Researcher: The target is a bacterial TfoX/Sxy family protein: MTTSSFVEFILDQLDGLPDVVSKRMFGGHGLYAGGVFIGIFADGLLYLKTDTTTRQPYIEAGMGPFQFQEKTLKNYYQVPVDVLEDTDTLKSWAQQSIKVAQAG

The starting binder is a nanobody: EVQLVESGGGVVQPGGSLRLSCAASGFTLGDYGVLWYRQAAGIERELIASIVFEGLAVYVDSVKGRFTISRDNSENTMYLQMNSLRAEDTGLYYCAAYFVVYGRGRVEKYEYWGQGTLVTVSS

This is the structural model for those sequences.
């Protein structure tokens, strides 16, 4: 699956959430919903914004934070493949990410 | 009117430092990916540094460790701090702001460029 095809797949999976878009910037590709930045597309993977209250299911699935070169974005965790393929679970996790992003 | 305006270029000796500024008006810079390009004589313009989401900065190898891109959203301004300057850093430096929105069957490109500020590194 190409990067563009993967992004389109995720946007389709999140259909029904408010104002779901991706924004490609030179050097980065972000996921937005409800007017806020909630995730990162990188290397055919999706990372969603988390906080201490929402992060545990990611960790239990063996997922880690987004790393680029020598930098770690500690609040963005990889979404496991089984969640990416489960529309209801993916939407639920994305809704949590919207709330986390809105809280600041 | 939408504008990006660079400033801070000048003549500096090798090993010296300069800080470039790029002020945005007519739009909110924080909503964009922000970039610095440079163009040496006879060479195509090259991307050298960018900031994307969450303040993630990306650099080309030739400037890593010497240049730092930054953004101050309260001043609607981006910066390029250039240290340990070399003769090969001489050129015209441009700021740009950019993103492409994908979603719901749409592709929308937003792209703005400054006019450039000259940096000359010579002894």
């Amino acid at each position: 699956m190409t990067t563009s095809s993967f992004v389109e797949f995720i946007l389709d999976q999140l259909d029904g959430l408010p104002d779901v878009v991706s924004k490609r910037m030179f050097g980065g590709h972000g996921l937005y919903a409800g007017g806020v930045f909630i995730g990162i597309f990188a290397d055919g993977l999706l990372y969603l914004k988390t906080d201490t209250t929402t992060r545990q299911p990611y960790i239990e699935a063996g997922m880690g934070p987004f790393q680029f070169q020598e930098k770690t974005l500690k609040n963005y965790y990889q979404v496991p493949v089984d969640v990416l393929e489960d529309t209801d679970t993916l939407k639920s996790w994305a809704q949590q990410s919207i709330k986390v992003a809105q809280a600041g | 009117e939408v504008q990006l305006v660079e400033s801070g270029g000048g003549v500096v000796q090798p090993g010296g430092s300069l800080r470039l500024s790029c002020a945005a008006s007519g739009f909110t810079l924080g909503d964009y990916g922000v970039l610095w390009y440079r163009q040496a004589a006879g060479i195509e313009r090259e991307l050298i540094a960018s900031i994307v989401f969450e303040g993630l900065a990306v650099y080309v190898d030739s400037v890593k460790g010497r240049f730092t891109i930054s953004r101050d959203n309260s001043e609607n301004t981006m910066y390029l701090q250039m240290n340990s300057l070399r003769a090969e850093d001489t050129g015209l430096y441009y700021c740009a702001a950019y993103f492409v929105v994908y979603g719901r069957g749409r592709v929308e490109k937003y792209e703005y460029w400054g006019q450039g500020t000259l940096v000359t590194v010579s002894s």

How does it sit?

Modeller: Every structure and outcome here is computed, not measured. Numbering runs sequentially along each chain, without an antibody scheme. In the binder's CDR3 loop, Val100 and Tyr102 make backbone hydrogen bonds to Arg24 and Ser22 of a target strand. CDR2 covers a patch including target Gly28, Phe37 and Phe68, while binder Leu35, Leu47 and Tyr98 gather around target Phe26.

Researcher: Binder Ser50, in CDR2, grazes target Phe26. Does the p.Ser50Leu candidate retain less affinity than the start, our first template?

Modeller: No, its predicted affinity is about the same, so the template stays. Leucine rests against that ring, apparently adding little.

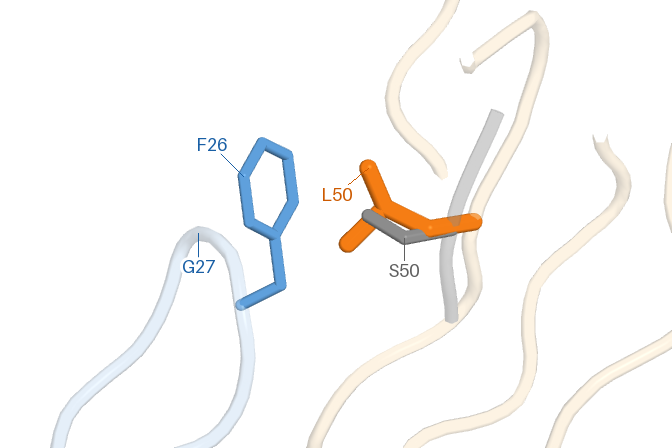
The p.Ser50Leu site by target Phe26 and Gly27, with the old side chain gray, the new one orange and target residues blue. These views use one predicted model apiece and draw its polar contacts as dashes; the text follows the consensus of the predictions, so the two can differ.

Researcher: Binder Gly33, in CDR1, brushes target Met25, and Ala57, in CDR2, has a backbone hydrogen bond to target Lys71. Is p.Gly33Leu + p.Ala57Glu going to bind worse?

Modeller: Yes, it is predicted to. No reliable pose emerges, and neither substitution can be blamed separately.

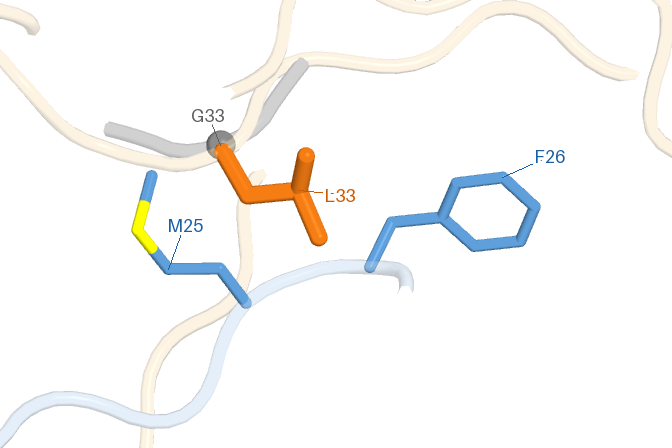
The p.Gly33Leu site with target Met25 and Phe26.

Researcher: Binder Asp31, in CDR1, skims target Met25, while Tyr98, in CDR3, lies against Met25 and Phe26. Would you expect p.Asp31Glu + p.Tyr98Phe to destabilise the complex?

Modeller: No, modelled stability stays about level. Glu31 still skims Met25, and Phe98 keeps Met25 but loses Phe26. Preserving the charge and the ring probably makes these changes tolerable.

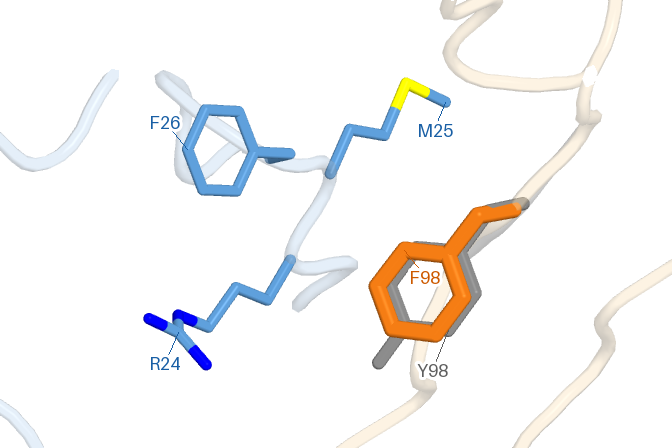
The p.Tyr98Phe site with target Arg24, Met25 and Phe26.

Researcher: Consider p.Phe53Arg in CDR2, replacing a ring nestled against target Gly28, His29, Phe37 and Ile40. Does it raise, lower or preserve binding?

Modeller: It lowers predicted binding, and the pose is uncertain. A charged group probably suits this largely nonpolar patch poorly.

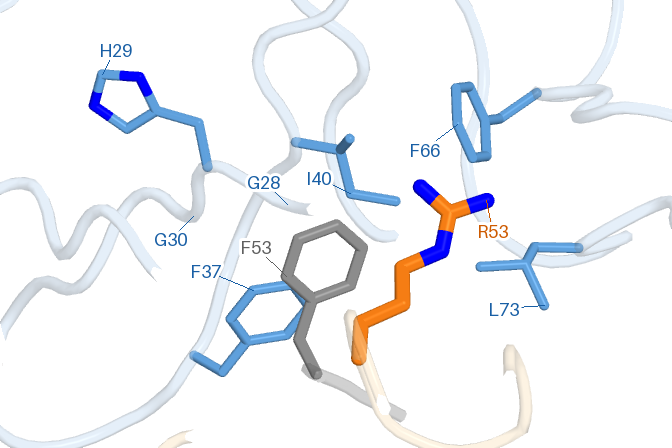
The p.Phe53Arg candidate laid onto the template's pose, near target His29, Phe37 and Ile40.

Researcher: Neighbouring Glu54 touches target Phe37 and hydrogen-bonds to target Tyr76. Does p.Glu54Arg retain less affinity than the template?

Modeller: Yes, less is predicted. Its placement is unreliable, but arginine's side chain cannot accept hydrogen bonds as a carboxylate does, which may matter beside Tyr76.

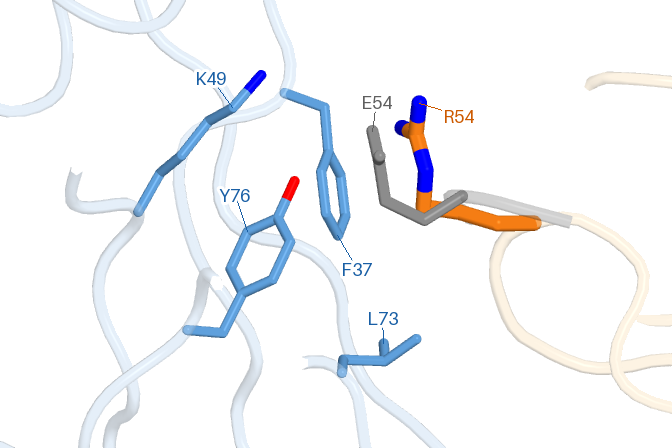
The p.Glu54Arg site with target Phe37, Lys49 and Tyr76.

Researcher: Is p.Ala57Thr, at the residue with the backbone bond to target Lys71, going to bind worse?

Modeller: No, it is predicted to bind better and becomes the template. Thr57 loses that bond and only brushes target Phe68, Gln69 and Lys71, but binder Leu56 now reaches target Leu73. The branched side chain may reseat the loop.

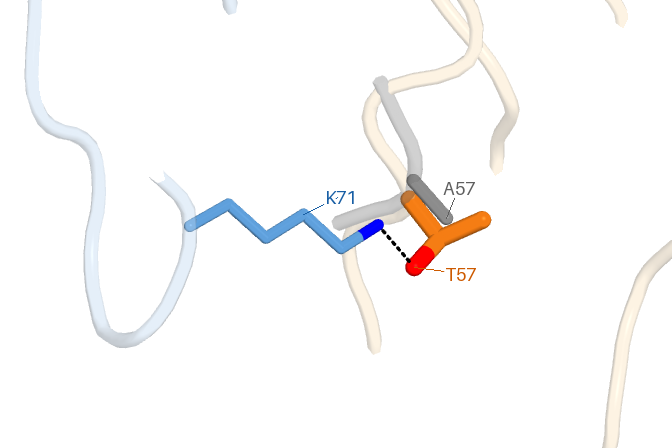
The p.Ala57Thr site beside target Lys71.

Researcher: Would you expect p.Gly33Asn, at the glycine grazing target Met25, to destabilise the complex?

Modeller: Yes, the expected destabilisation is large, with no dependable pose. The position may lack room for a side chain or need glycine's backbone freedom, which also fits the leucine candidate.

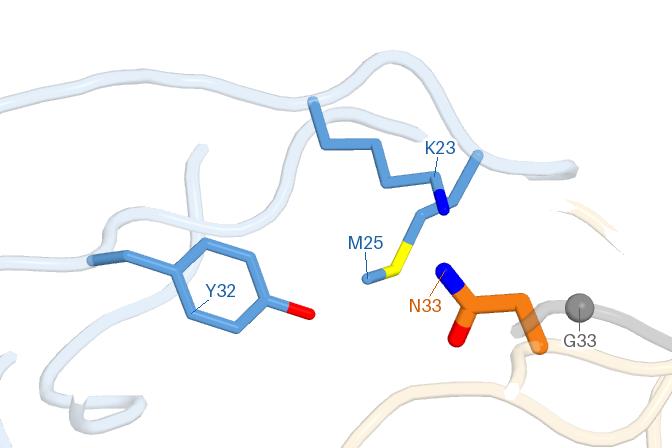
The p.Gly33Asn site with target Lys23, Met25 and Tyr32.

Researcher: Consider p.Val52Phe in CDR2, where the template's valine leans on target Met25. Does it raise, lower or preserve binding?

Modeller: It raises predicted binding greatly and joins Thr57 in the template. The ring spans target Met25, Gly27, Gly28 and Phe68. Binder Phe53 gains target Gly30, and binder Tyr102 trades target Arg24 for His29. Glycines leave their backbone exposed, probably offering a good bed for a flat ring.

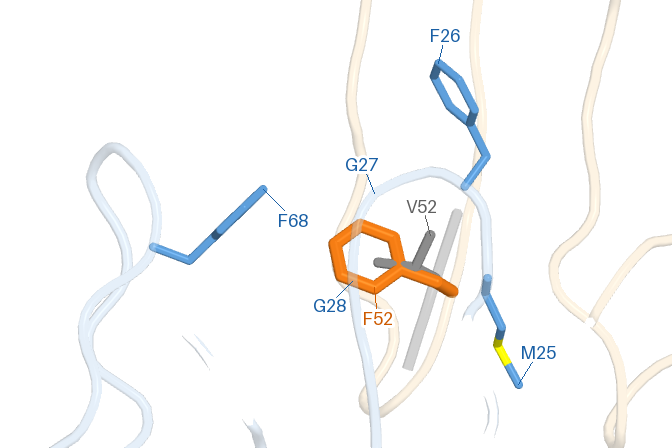
The p.Val52Phe site with target Met25, Gly27, Gly28 and Phe68.

Researcher: Binder Phe53 now covers target Gly28 to Gly30, Phe37 and Ile40. Gly103, in CDR3, skims target Leu11, Val20 and Val21. Does p.Phe53Gln + p.Gly103Ser retain less affinity?

Modeller: Yes, far less, as modelled. Gln53 hydrogen-bonds to target Tyr32 but keeps only Phe37 of its old partners, while Ser103 skims the same residues. Binder Phe52, Tyr98 and Phe99 also lose contacts. New salt bridges, from binder Glu54 and Arg104 to target Lys49 and Asp12 respectively, apparently cannot repay the lost packing.

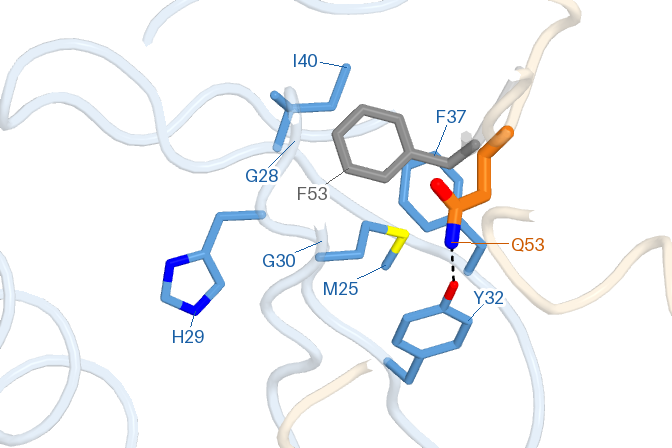
The p.Phe53Gln site with target His29, Tyr32, Phe37 and Ile40.

Researcher: Binder Phe52 spans target Met25, Gly27, Gly28 and Phe68. Is p.Phe52Ile going to bind worse?

Modeller: Yes, the prediction is worse. Isoleucine keeps only Gly27 and Phe68, and binder Tyr102 leaves target His29. Hydrophobicity without the ring's breadth seems insufficient.

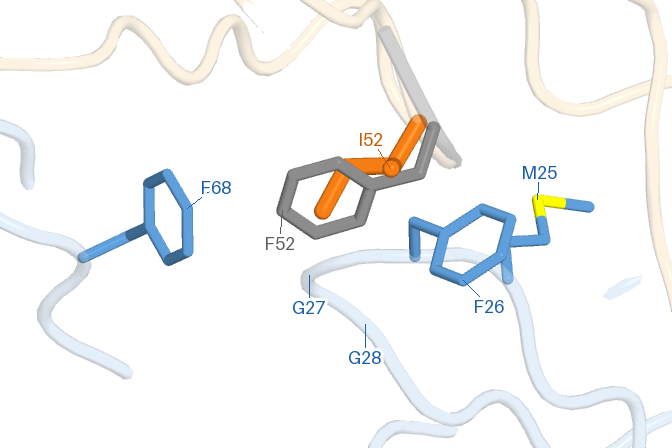
The p.Phe52Ile site with target Met25, Gly27, Gly28 and Phe68.

Researcher: Binder Val58, in CDR2, meets target Phe68, and Phe99, in CDR3, lies along target Lys23. Would you expect p.Val58Tyr + p.Phe99Tyr to destabilise the complex?

Modeller: Yes, the modelled complex is much less stable. Tyr99 keeps Lys23, but Tyr58 switches to target Phe26, and binder Phe52 gains Phe26 while losing target Gly28. Bulk at 58 may disturb CDR2, though neither substitution is isolated.

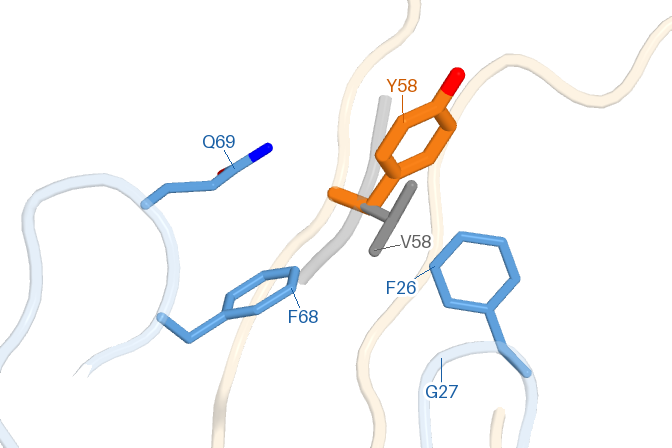
The p.Val58Tyr site with target Phe26, Gly27, Phe68 and Gln69.

Researcher: Consider p.Phe53Gln alone, replacing the ring on the patch around target Phe37 and Ile40. Does it raise, lower or preserve binding?

Modeller: It lowers predicted binding sharply, leaving no trustworthy pose. Glutamine is thus enough for a large loss without Ser103, probably because a flexible amide cannot replace aromatic packing.

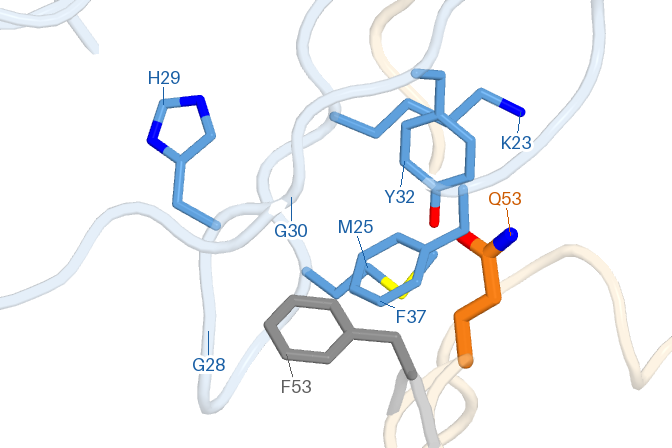
The p.Phe53Gln candidate laid onto the template's pose, near target Gly28, His29 and Phe37.

Researcher: Does p.Phe53Ile + p.Thr57Pro retain less affinity? It replaces that same ring and the threonine now brushing target Phe68 and Gln69.

Modeller: Yes, computed affinity is far lower, and the pose is unresolved. Isoleucine may cover the patch poorly, proline may distort the loop, or both.

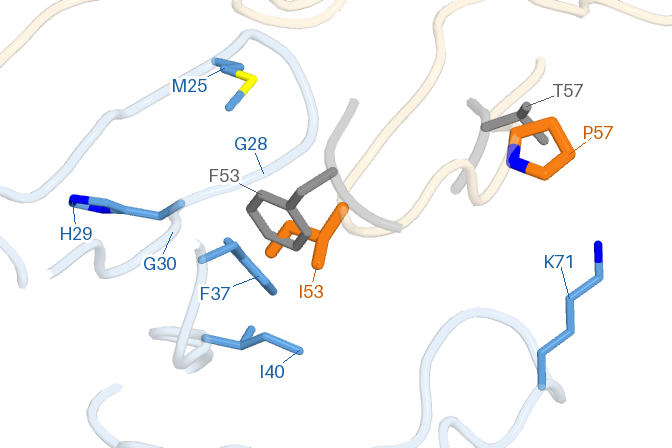
The p.Phe53Ile + p.Thr57Pro sites with target His29, Phe37, Ile40 and Lys71.

Researcher: Binder Gly33 lightly touches target Met25, as Gly103 does target Leu11, Val20 and Val21. Is p.Gly33Val + p.Gly103Ala going to bind worse?

Modeller: Yes, far worse by prediction, with no dependable contacts to interpret. The asparagine result makes position 33 the likelier cause, although alanine may contribute.

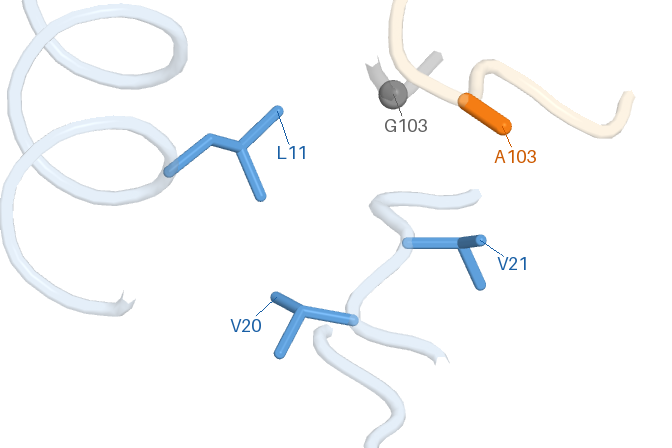
The p.Gly103Ala site with target Leu11, Val20 and Val21.

Researcher: Would you expect p.Phe52Leu, at the ring across target Met25, Gly27, Gly28 and Phe68, to destabilise the complex?

Modeller: Yes, a large destabilisation is expected. Like isoleucine, leucine gives up Met25 and Gly28, though binder Tyr102 regains target Arg24. This again suggests a preference for a ring, but the contacts do not explain why leucine costs more.

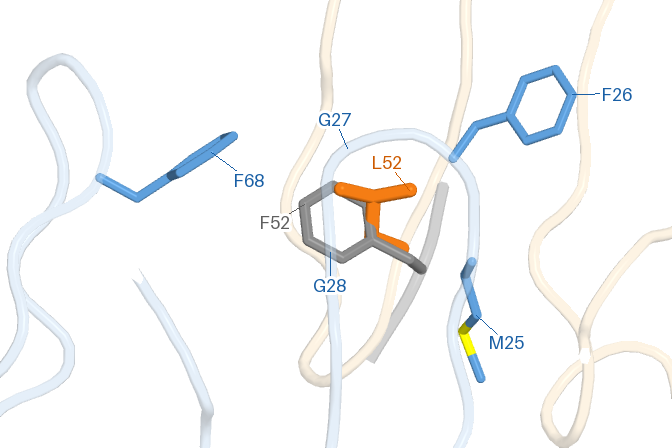
The p.Phe52Leu site with target Met25, Gly27, Gly28 and Phe68.

Researcher: Consider p.Phe99Glu + p.Tyr102His in CDR3. Phe99 rests on target Lys23, while Tyr102 touches target Thr3 and His29 and pairs with the Ser22 backbone. Does binding rise, fall or hold?

Modeller: Predicted binding falls steeply. Glu99 stays on Lys23 and adds a salt bridge, while His102 keeps only the backbone bond. The charge pair probably cannot offset losing two large rings, but their shares are unknown.

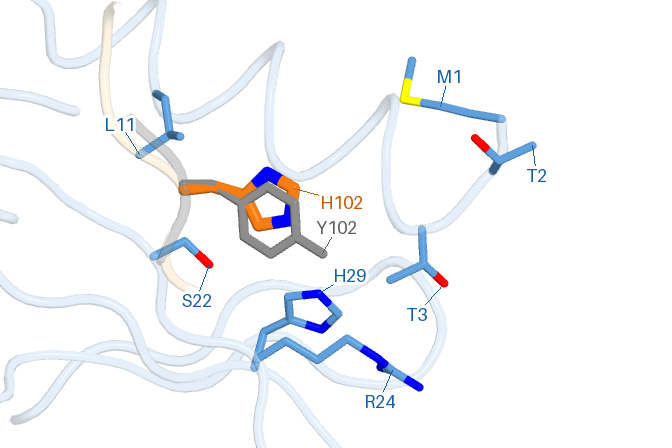
The p.Tyr102His site with target Thr3, Ser22, Arg24 and His29.

Researcher: Binder Leu56, in CDR2, sits against target Phe68 and Leu73. Does p.Leu56Trp retain less affinity?

Modeller: Yes, much less is predicted, and the binder cannot be placed with confidence. Tryptophan may be too bulky for that space.

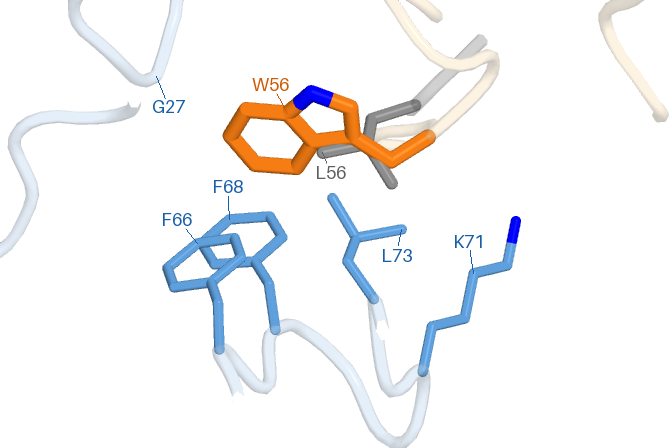
The p.Leu56Trp site with target Phe66, Phe68 and Leu73.

Researcher: Is p.Ser50Met, at the serine grazing target Phe26, going to bind worse?

Modeller: Yes, modelled binding is worse. Yet methionine settles against Phe26, binder Phe99 gains target Met25, and binder Tyr102 and Arg104 add backbone hydrogen bonds to target Ser22 and Glu8. These contacts do not explain the loss.

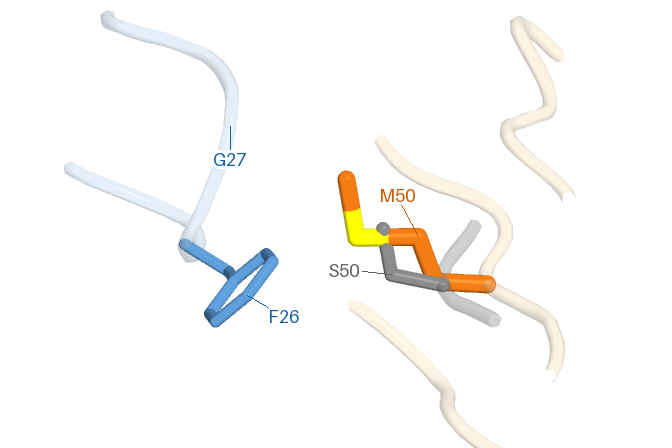
The p.Ser50Met site with target Phe26 and Gly27.

Researcher: In CDR3, Val101 lies against target Val21 and Lys23, and Gly103 skims target Leu11, Val20 and Val21. Would you expect p.Val101Leu + p.Gly103Ser to destabilise the complex?

Modeller: No, it is predicted to be stabilised, and both substitutions enter the template. Their own partners are unchanged, but binder Arg104 gains a salt bridge to target Asp12 and contact with Asp15, and binder Asp31 gains a backbone hydrogen bond to target Lys23. CDR3 may settle more favourably, though neither substitution earns the credit alone.

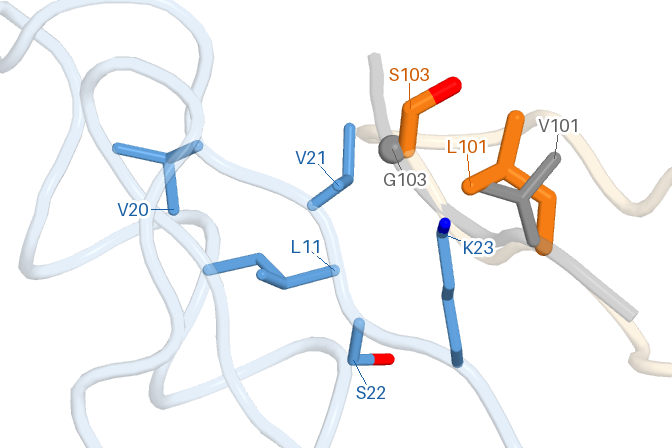
The p.Val101Leu + p.Gly103Ser sites with target Leu11, Val20, Val21 and Lys23.

Researcher: Which candidate ranks highest overall?

Modeller: The one carrying p.Val52Phe + p.Ala57Thr + p.Val101Leu + p.Gly103Ser. It is predicted to bind far better than the start, with a confidently modelled interface.

Its sequence is: EVQLVESGGGVVQPGGSLRLSCAASGFTLGDYGVLWYRQAAGIERELIASIFFEGLTVYVDSVKGRFTISRDNSENTMYLQMNSLRAEDTGLYYCAAYFVLYSRGRVEKYEYWGQGTLVTVSS

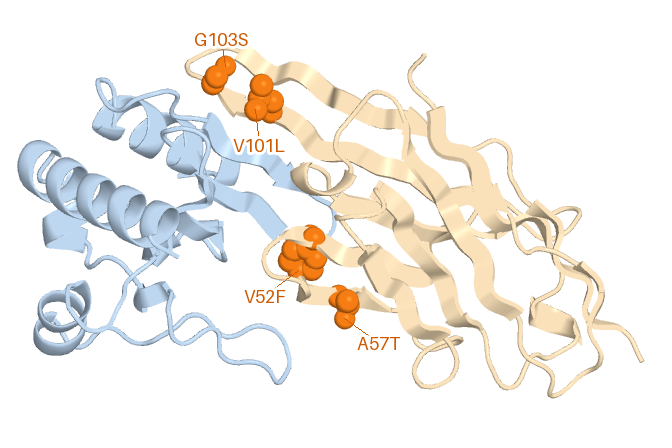
The whole final complex, with the target pale blue, the binder pale orange and side chains that differ from the start as orange spheres.

Researcher: What does this target want from a binder?

Modeller: The predictions favour phenylalanines at binder positions 52 and 53, covering the target's glycine-rich turn and nearby Met25, Phe37, Ile40 and Phe68. Around them, they favour Glu54 bonding to target Tyr76, a moderately sized Leu56 against target Phe68 and Leu73, and threonine at 57.

In the favoured CDR3, Val100 and Tyr102 pair with the target strand, Phe99 lies on target Lys23, Leu101 and Ser103 come together, and Arg104 forms salt bridges with target Asp12 and Asp15.

The predictions argue against replacing binder Gly33, and against aliphatic residues at 52, polar or charged ones at 53, charge reversal at 54 and tryptophan at 56. Enlarging Ser50 brings no predicted gain, and added salt bridges do not appear to make up for lost aromatic packing.